Substitutions in a nanobody against a stress-response A/B barrel protein

A tryptophan, set on a strand with helices nearby, is the landmark of this site on a stress-response A/B barrel domain-containing protein from Actinomycetes.

Target sequence: MIHHTMIVSFEQPLLDTELDHYLADIERVMLDSGLAQSVVTRRHLPIPGEEAIPALIATAIVRVAVTDIDTLAKAFAAPGMHEVIDRWQARHPYKVAWANHEPLA

Starting nanobody: EVQLLESGGGEVQPGGSLRLSCAASGFTLSEYIVSWYRQAPGKQREWVSTISTSGTTDYAESVKGRFTISRDNAKNTLYLQMSSLRAEDTAVYYCAKFDFDYSSPFGSGPKIYWGQGTLVTVKP

Predicted structure:
Amino acid sequence: MIHHTMIVSFEQPLLDTELDHYLADIERVMLDSGLAQSVVTRRHLPIPGEEAIPALIATAIVRVAVTDIDTLAKAFAAPGMHEVIDRWQARHPYKVAWANHEPLA
Amino acid sequence: EVQLLESGGGEVQPGGSLRLSCAASGFTLSEYIVSWYRQAPGKQREWVSTISTSGTTDYAESVKGRFTISRDNAKNTLYLQMSSLRAEDTAVYYCAKFDFDYSSPFGSGPKIYWGQGTLVTVKP
């Protein structure tokens, strides 16, 4: 069992409803692949004045649990996955930092 | 060299119609996801509409039912048919090409190519 954690940062602010739709679409396509054991999404919790901090501030975190790295690669190579990602990128550009890691406690 | 050239902007009365064009060169339009964006003075650039490689269209809620995105593959040209125009539609309209790198299964952000824009003014 491994986890793939994505830290997602949209280039411009989203309406809360747009962010909801993004996270729901990502969760749905990952689970519908039949390759993900679980998908967890969490929003960034803002602090006052954070925009002045010289750091990348994320919009959301997405964590996917899969059996192994090969399974994860197959999930992300699937055409349905690319279609969802590409349409959201064309709608609201975003960057992702990601890591594959052992499950956290 | 990738180039995108918008045209068809101008002044129009409320309720009027315009058709915007984006002539593409240096690539085959139908092989890429392409979008219309707009930017009103003092505001952030906002998404308007997208057409996928398969021809699936998508629209911002504020323009749904009034705007239609299409392409003419023989002319390598993207269109935005705008109708029932409102003062809030006044903006510079840009077309954009999204170039996604599929060489990695973990995906990466696209390279985005922007046109120069065409101004649409809806008179008050």
């Amino acid at each position: 069992m491994i986890h793939h954690t994505m830290i997602v940062s949209f280039e411009q602010p989203l309406l809360d409803t747009e962010l909801d739709h993004y996270l729901a679409d990502i969760e749905r396509v990952m689970l519908d692949s039949g390759l993900a054991q679980s998908v967890v999404t969490r929003r960034h919790l803002p602090i006052p004045g954070e925009e002045a901090i010289p750091a990348l501030i994320a919009t959301a975190i997405v964590r996917v649990a899969v059996t192994d790295i090969d399974t994860l690669a197959k999930a992300f190579a699937a055409p349905g996955m690319h279609e969802v990602i590409d349409r959201w990128q064309a709608r609201h550009p975003y960057k992702v930092a990601w890591a594959n890691h052992e499950p956290l406690a | 060299e990738v180039q995108l050239l918008e045209s068809g902007g101008g002044e129009v009365q409320p309720g009027g119609s315009l058709r915007l064009s984006c002539a593409a060169s240096g690539f085959t339009l139908s092989e890429y996801i392409v979008s219309w964006y707009r930017q009103a003075p003092g505001k952030q650039r906002e998404w308007v509409s997208t057409i996928s490689t398969s021809g699936t269209t998508d629209y911002a809620e504020s323009v749904k039912g009034r705007f239609t995105i299409s392409r003419d593959n023989a002319k390598n040209t993207l269109y935005l048919q705008m109708s029932s125009l409102r003062a809030e539609d006044t903006a510079v309209y840009y077309c954009a090409k999204f170039d996604f790198d599929y060489s990695s299964p973990f995906g990466s952000g696209p390279k985005i190519y922007w046109g120069q824009g065409t101004l649409v003014t809806v008179k008050p």

All structures are computer models, and the binding effects are predicted from them, not measured. Numbering runs sequentially along each chain and follows no antibody scheme. Every substitution is in the nanobody, and each mutant is built on and compared with the incumbent, the best design so far.

(1) Does p.Phe100Tyr/p.Phe106Tyr reduce predicted binding? In CDR3, Phe100 rests on target Asp86 and Gln89, and Phe106 sits among target His4, Leu72, Ala73, Phe76 and Trp98. Yes, the pair is predicted to reduce it. The mutant has no reliable modelled placement. Burying an extra hydroxyl may be costly, but neither substitution can be blamed alone.

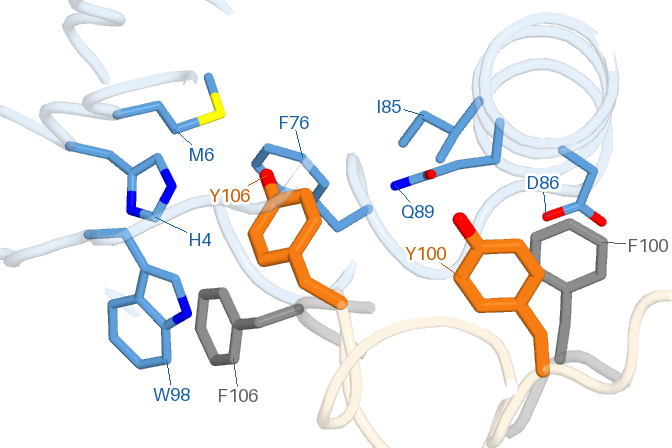
Substitutions p.Phe100Tyr/p.Phe106Tyr are laid onto the earlier pose, with old side chains gray, new ones orange and target residues, including Phe76, Asp86 and Trp98, blue. These views use one predicted model apiece and draw its polar contacts as dashes; the description keeps to bonds found in a majority of the models.

(2) Is p.Phe98Ile/p.Ile112Leu worth synthesizing for tighter binding? In CDR3, Phe98 touches target Gln89 and Ala90, and Ile112 meets target Pro93. No, it is expected to bind worse. Its pose is uncertain, though isoleucine may cover the target helix less well than a ring.

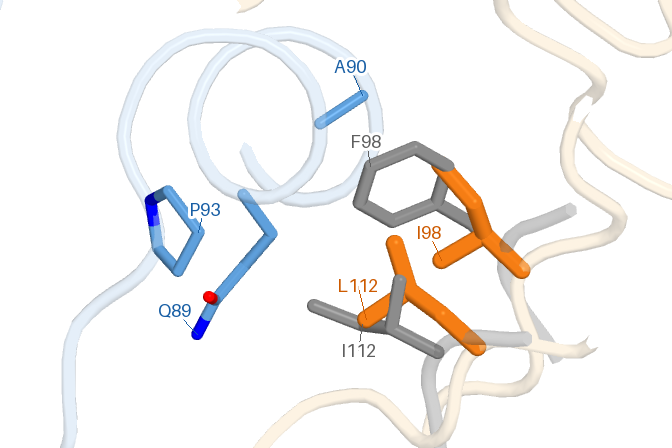
Substitutions p.Phe98Ile/p.Ile112Leu appear with target Gln89, Ala90 and Pro93.

(3) Would swapping the incumbent for p.Phe98Val/p.Pro110Tyr improve our hit? Both original CDR3 residues touch target Gln89, and Phe98 also meets target Ala90. No, it is a predicted setback. No dependable complex emerges, so whether valine is too small or tyrosine too bulky stays open.

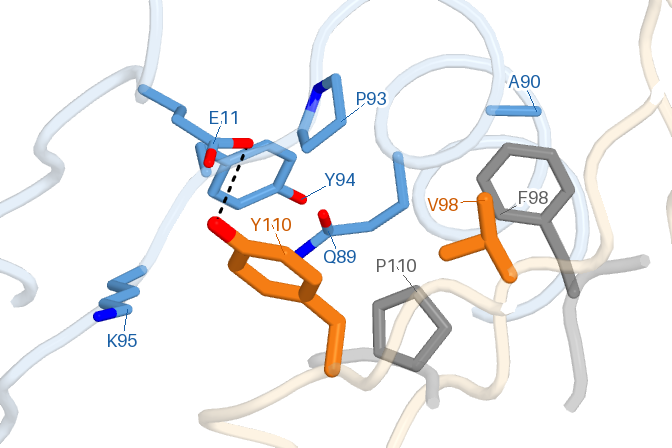
Substitutions p.Phe98Val/p.Pro110Tyr are shown near target Gln89, Ala90, Pro93 and Tyr94.

(4) Is p.Tyr102Thr/p.Pro105Val an improvement or a regression in binding? In CDR3, Tyr102 lies against target His82 and hydrogen-bonds to target Asp86, while Pro105 touches target Ala73 and Ala77. A regression is predicted. The new contacts are unresolved. Threonine may fall short of the aspartate, or the loop may miss proline's stiffness.

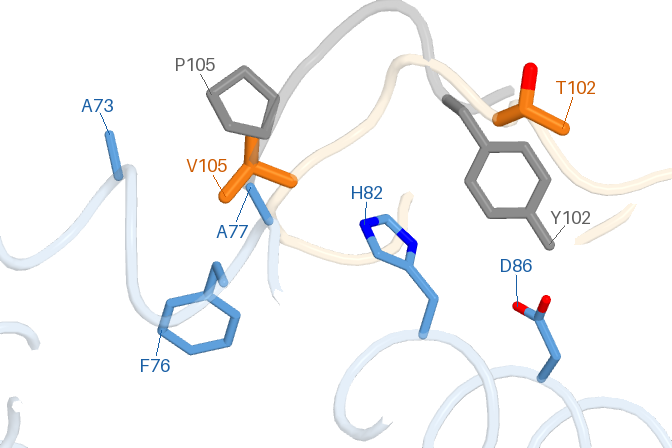
Substitutions p.Tyr102Thr/p.Pro105Val appear with target Ala73, Ala77, His82 and Asp86.

(5) Does p.Thr56Arg/p.Phe106Asn reduce binding? Thr56 in CDR2 only grazes target Arg87, whereas Phe106 fills the pocket by target Phe76 and Trp98. Yes, predicted binding falls. The mutant cannot be placed with confidence. Small, polar asparagine plausibly suits this largely nonpolar pocket poorly, and the new arginine could repel target Arg87.

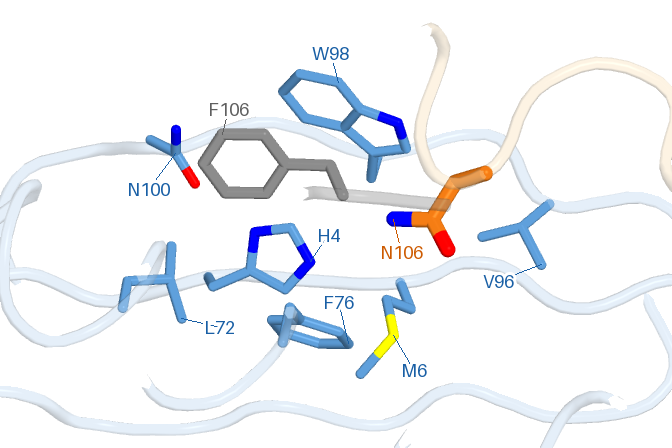
Substitution p.Phe106Asn is laid onto the earlier pose among target His4, Leu72, Phe76 and Trp98.

(6) Is p.Ile33Phe/p.Ser35Ala worth making for tighter binding? In CDR1, Ile33 contacts target Asp86 and Ser35 brushes target Ala90. No, it is predicted to bind worse, and the starting design remains the incumbent. Without a trustworthy pose, crowding by the larger ring is only a guess.

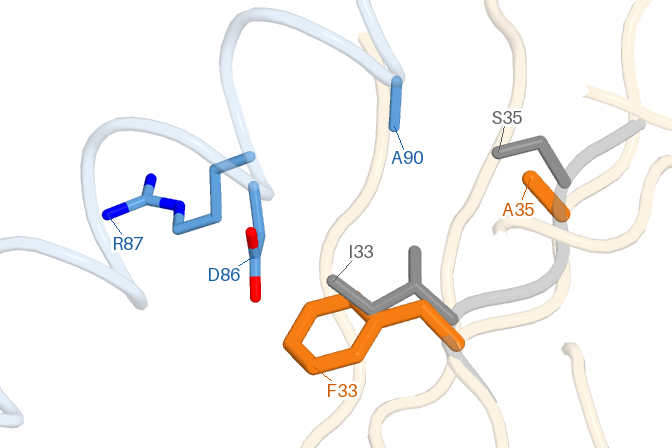
Substitutions p.Ile33Phe/p.Ser35Ala are shown beside target Asp86, Arg87 and Ala90.

(7) Would switching to p.Ile33Leu/p.Gly107His improve our hit? Ile33 leans on target Asp86, and Gly107 in CDR3 has no lasting contact. Yes, it is a predicted improvement, and both substitutions are carried forward. Leu33 reaches target Ala90 as well as Asp86. His107 hydrogen-bonds to target Gln89, touches target Tyr94 and Val96, and bonds through its backbone to target Trp98. These gains seem to outweigh two losses, the hydrogen bond from binder Tyr37 to the target Arg91 backbone and the salt bridge from binder Asp58 to target Arg87.

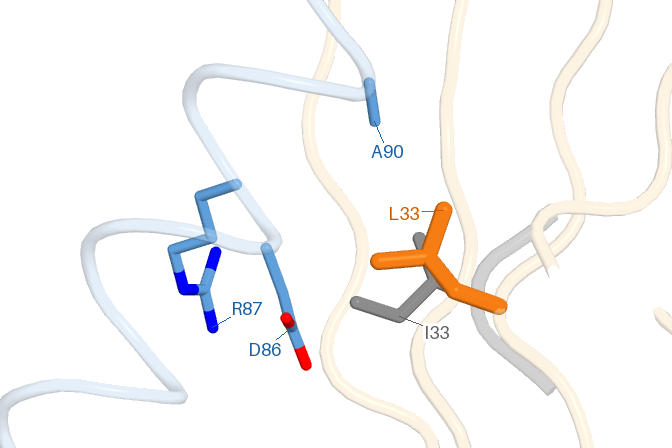
Substitution p.Ile33Leu appears with target Asp86, Arg87 and Ala90.

(8) Is p.Thr56Ile/p.Pro110Ile an improvement or a regression? Thr56 now has no stable contact, and Pro110 rests on target Gln89. It is an improvement in predicted binding and becomes the incumbent. Ile110 keeps that contact, while Ile56 settles against target Arg87, as do binder Leu33 and Ser52. Binder Gln44 gains a hydrogen bond to target Gln12, although binder Pro105 and Ile112 lose some packing. Nonpolar cover for the arginine's hydrocarbon stem may help, but neither substitution is tested alone.

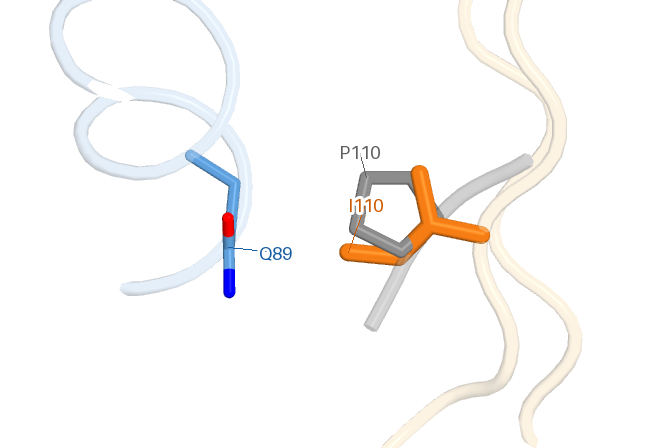
Substitution p.Pro110Ile is shown beside target Gln89.

(9) Does p.Ser52Thr/p.Phe106Tyr reduce binding? Ser52 in CDR2 hydrogen-bonds to target Glu83 and touches target Arg87, while Phe106 occupies the pocket. Yes, computed binding drops. Thr52 touches both target residues but makes no hydrogen bond. Tyr106 bonds to target His4 and trades target Leu72 and Ala73 for Met6, while binder His107 loses its hold on target His4 and Met6. The neighboring rings may be competing for partners.

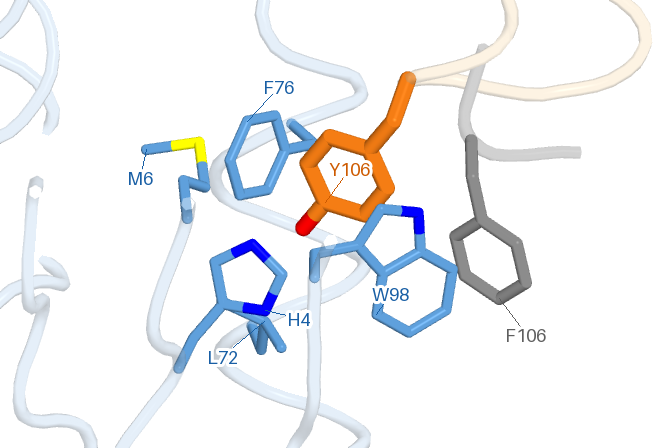
Substitution p.Phe106Tyr appears among target His4, Met6, Phe76 and Trp98, with the old binder laid onto the new pose.

(10) Is p.Ser103Val/p.Phe106Tyr worth synthesizing for higher affinity? Ser103 in CDR3 makes no consistent contact, and Phe106 spans the pocket from target Leu72 to Trp98. No, weaker binding is expected. Val103 finds no partner either. Tyr106 again takes the bond to target His4, and binder His107 shifts from target His4, Met6 and Phe76 toward Ile85 and Asp86. That displacement may account for the loss.

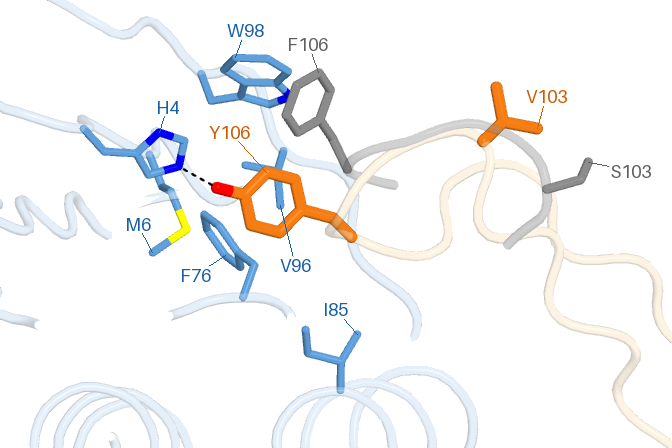
Substitutions p.Ser103Val/p.Phe106Tyr appear with target His4, Phe76, Ile85 and Trp98, with the old binder laid onto the new pose.

(11) Would replacing the incumbent with p.Ser52Thr/p.Phe98Tyr improve our hit? Ser52 bonds to target Glu83 and touches target Arg87, and Phe98 covers target Ala90. No, it is a large predicted setback. Thr52 again lacks the hydrogen bond. Tyr98 stays on target Ala90, but binder Leu33 loses its contact there. The added hydroxyl may fit poorly, though these modest changes do not explain so large a drop.

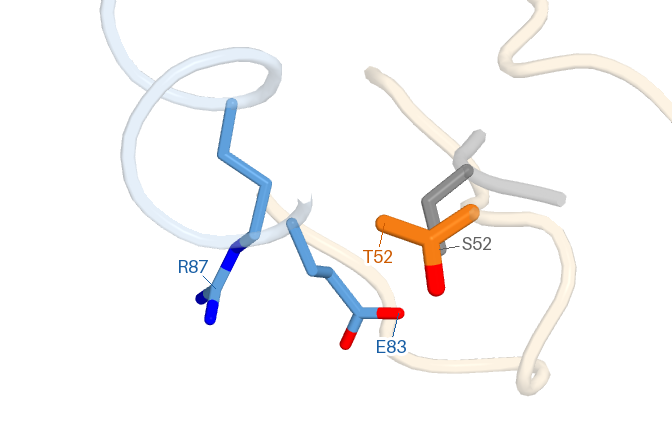
Substitution p.Ser52Thr is shown with target Glu83 and Arg87.

(12) Is p.His107Phe/p.Ile110Lys an improvement or a regression? In the incumbent, His107 hydrogen-bonds to target His4 and nestles against target Met6, Phe76 and Trp98, while Ile110 touches target Gln89. It is a regression in modelled binding. Phe107 contacts only target Gln89, to which Lys110 hydrogen-bonds, and binder Phe106 loses target Ala73. Lacking histidine's ring nitrogens, phenylalanine may have nothing to anchor it by the strands.

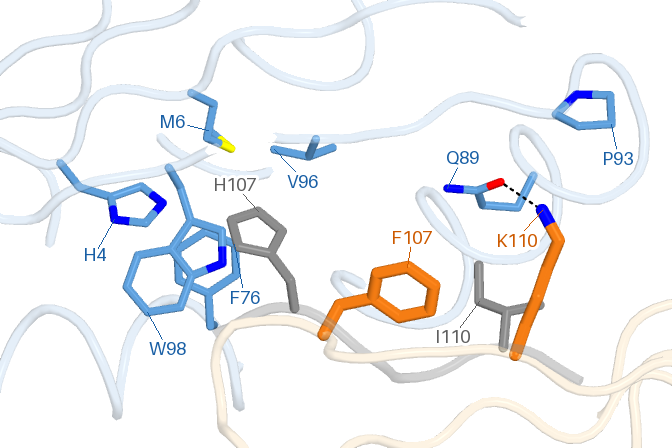
Substitutions p.His107Phe/p.Ile110Lys appear with target His4, Met6, Gln89 and Trp98.

(13) Does p.Leu33Val/p.Phe98Thr reduce binding? Leu33 spans target Asp86, Arg87 and Ala90, and Phe98 shares that alanine. Yes, predicted binding falls sharply. No convincing pose is found. Shortening both side chains may leave this stretch of target helix uncovered.

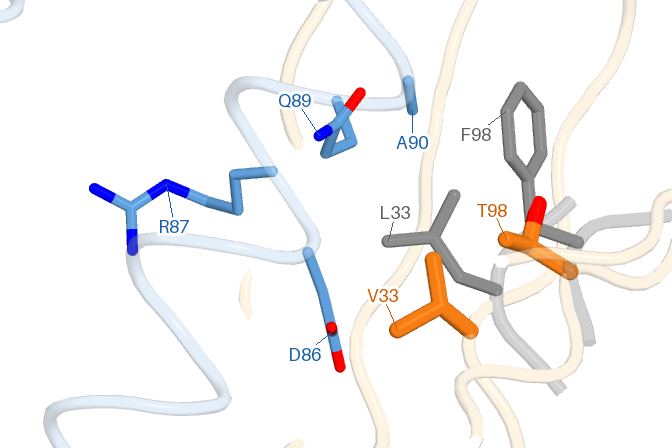
Substitutions p.Leu33Val/p.Phe98Thr are shown beside target Asp86, Arg87, Gln89 and Ala90.

(14) Is p.Asp58Glu/p.Lys111Arg worth making for tighter binding? Asp58 in CDR2 forms a salt bridge with target Arg87 in the incumbent, and Lys111 in CDR3 has no regular partner. No, it is predicted to bind worse. Glu58 bridges target Arg87 and Arg91, and Arg111 remains unengaged. However, binder Ser52 and Ile56 lose target Arg87, and binder Ser54 loses a hydrogen bond to target Glu83. The longer acid may unsettle its CDR2 neighbors.

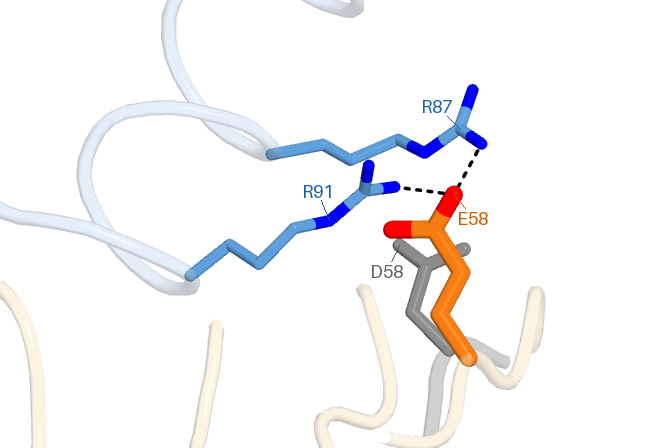
Substitution p.Asp58Glu appears with target Arg87 and Arg91.

(15) Would moving to p.Phe106Tyr/p.Ser108Pro improve our hit? Phe106 contacts target His4, Leu72, Ala73, Phe76 and Trp98, and Ser108 in CDR3 has no persistent contact. Yes, it is a predicted improvement, and both substitutions are kept. Tyr106 stays in the pocket, this time hydrogen-bonding to target Asn100. Pro108 and binder Tyr102 meet target Ile85, and Tyr102 adds a bond to the target His82 backbone, while some contacts with target Arg87 and Gln12 lapse. Proline may shape the loop so that the tyrosine fits.

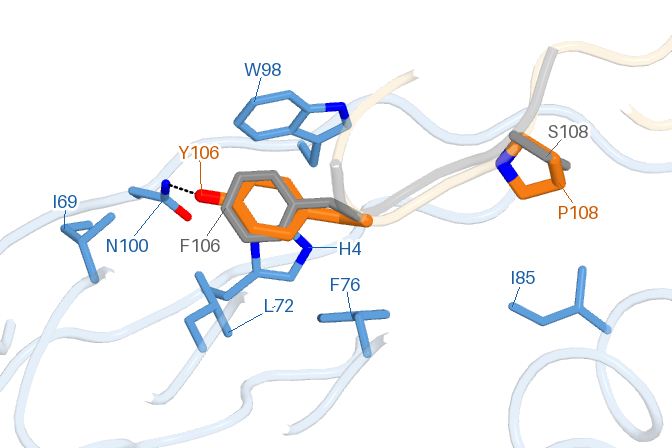
Substitutions p.Phe106Tyr/p.Ser108Pro are shown among target Phe76, Ile85, Trp98 and Asn100.

(16) Is p.Tyr59Trp/p.Tyr106Phe an improvement or a regression? Tyr59 in CDR2 has no sustained contact, and Tyr106 bonds to target Asn100 within the pocket. Neither, as predicted binding is on par, and the incumbent stays. Trp59 engages nothing steadily, and Phe106 gives up target Asn100 while regaining target Ala73. Unless Trp59 masks a loss, the hydroxyl adds little, which suggests that binder Pro108 supplies much of the preceding gain.

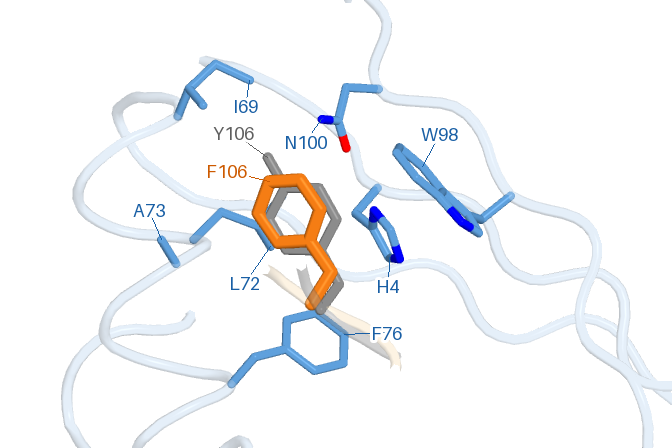
Substitution p.Tyr106Phe appears among target Ala73, Phe76, Trp98 and Asn100.

The best design overall is mutant 15, which carries p.Ile33Leu/p.Thr56Ile/p.Phe106Tyr/p.Gly107His/p.Ser108Pro/p.Pro110Ile. Its interface is modelled with confidence, and it is predicted to bind far better than the starting nanobody.

Final sequence: EVQLLESGGGEVQPGGSLRLSCAASGFTLSEYLVSWYRQAPGKQREWVSTISTSGITDYAESVKGRFTISRDNAKNTLYLQMSSLRAEDTAVYYCAKFDFDYSSPYHPGIKIYWGQGTLVTVKP

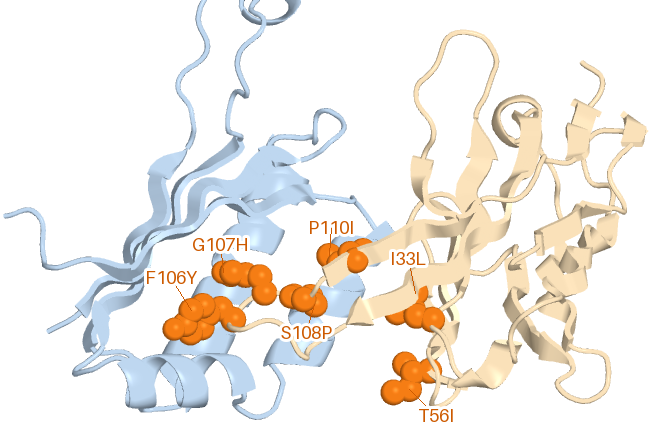
The whole final complex shows the target in pale blue and the binder in pale orange, with side chains that differ from the start as orange spheres.

What does this target want from a binder? At the pocket around target Phe76 and Trp98, the predictions favor an aromatic ring at binder position 106 and a histidine at 107 that can hydrogen-bond to target His4. Proline is favored at binder position 108, against target Ile85. Phenylalanine serves at 106 with or without that proline, whereas tyrosine fares well only alongside it.

Along the target helix from His82 to Arg91, the predictions favor nonpolar cover with a few polar anchors. Binder Leu33 and Phe98 cover target Ala90, binder Phe100 and Ile110 meet target Gln89, and binder Tyr102 bonds to target His82 and Asp86. The short acid of binder Asp58 pairs with target Arg87 and Arg91, while framework Tyr37 and Trp47 hold the end of the helix. Binder Ser52 and Ile56 are retained, although neither is a main contact in the final model.

The predictions argue against mutants that shrink binder Phe98 or Tyr102, put a small polar residue at 106, or replace His107 with phenylalanine. Even the conservative p.Ser52Thr, p.Asp58Glu and p.Phe98Tyr occur only in mutants predicted to bind worse. Because every mutant carries two substitutions, each preference for a single position remains an inference.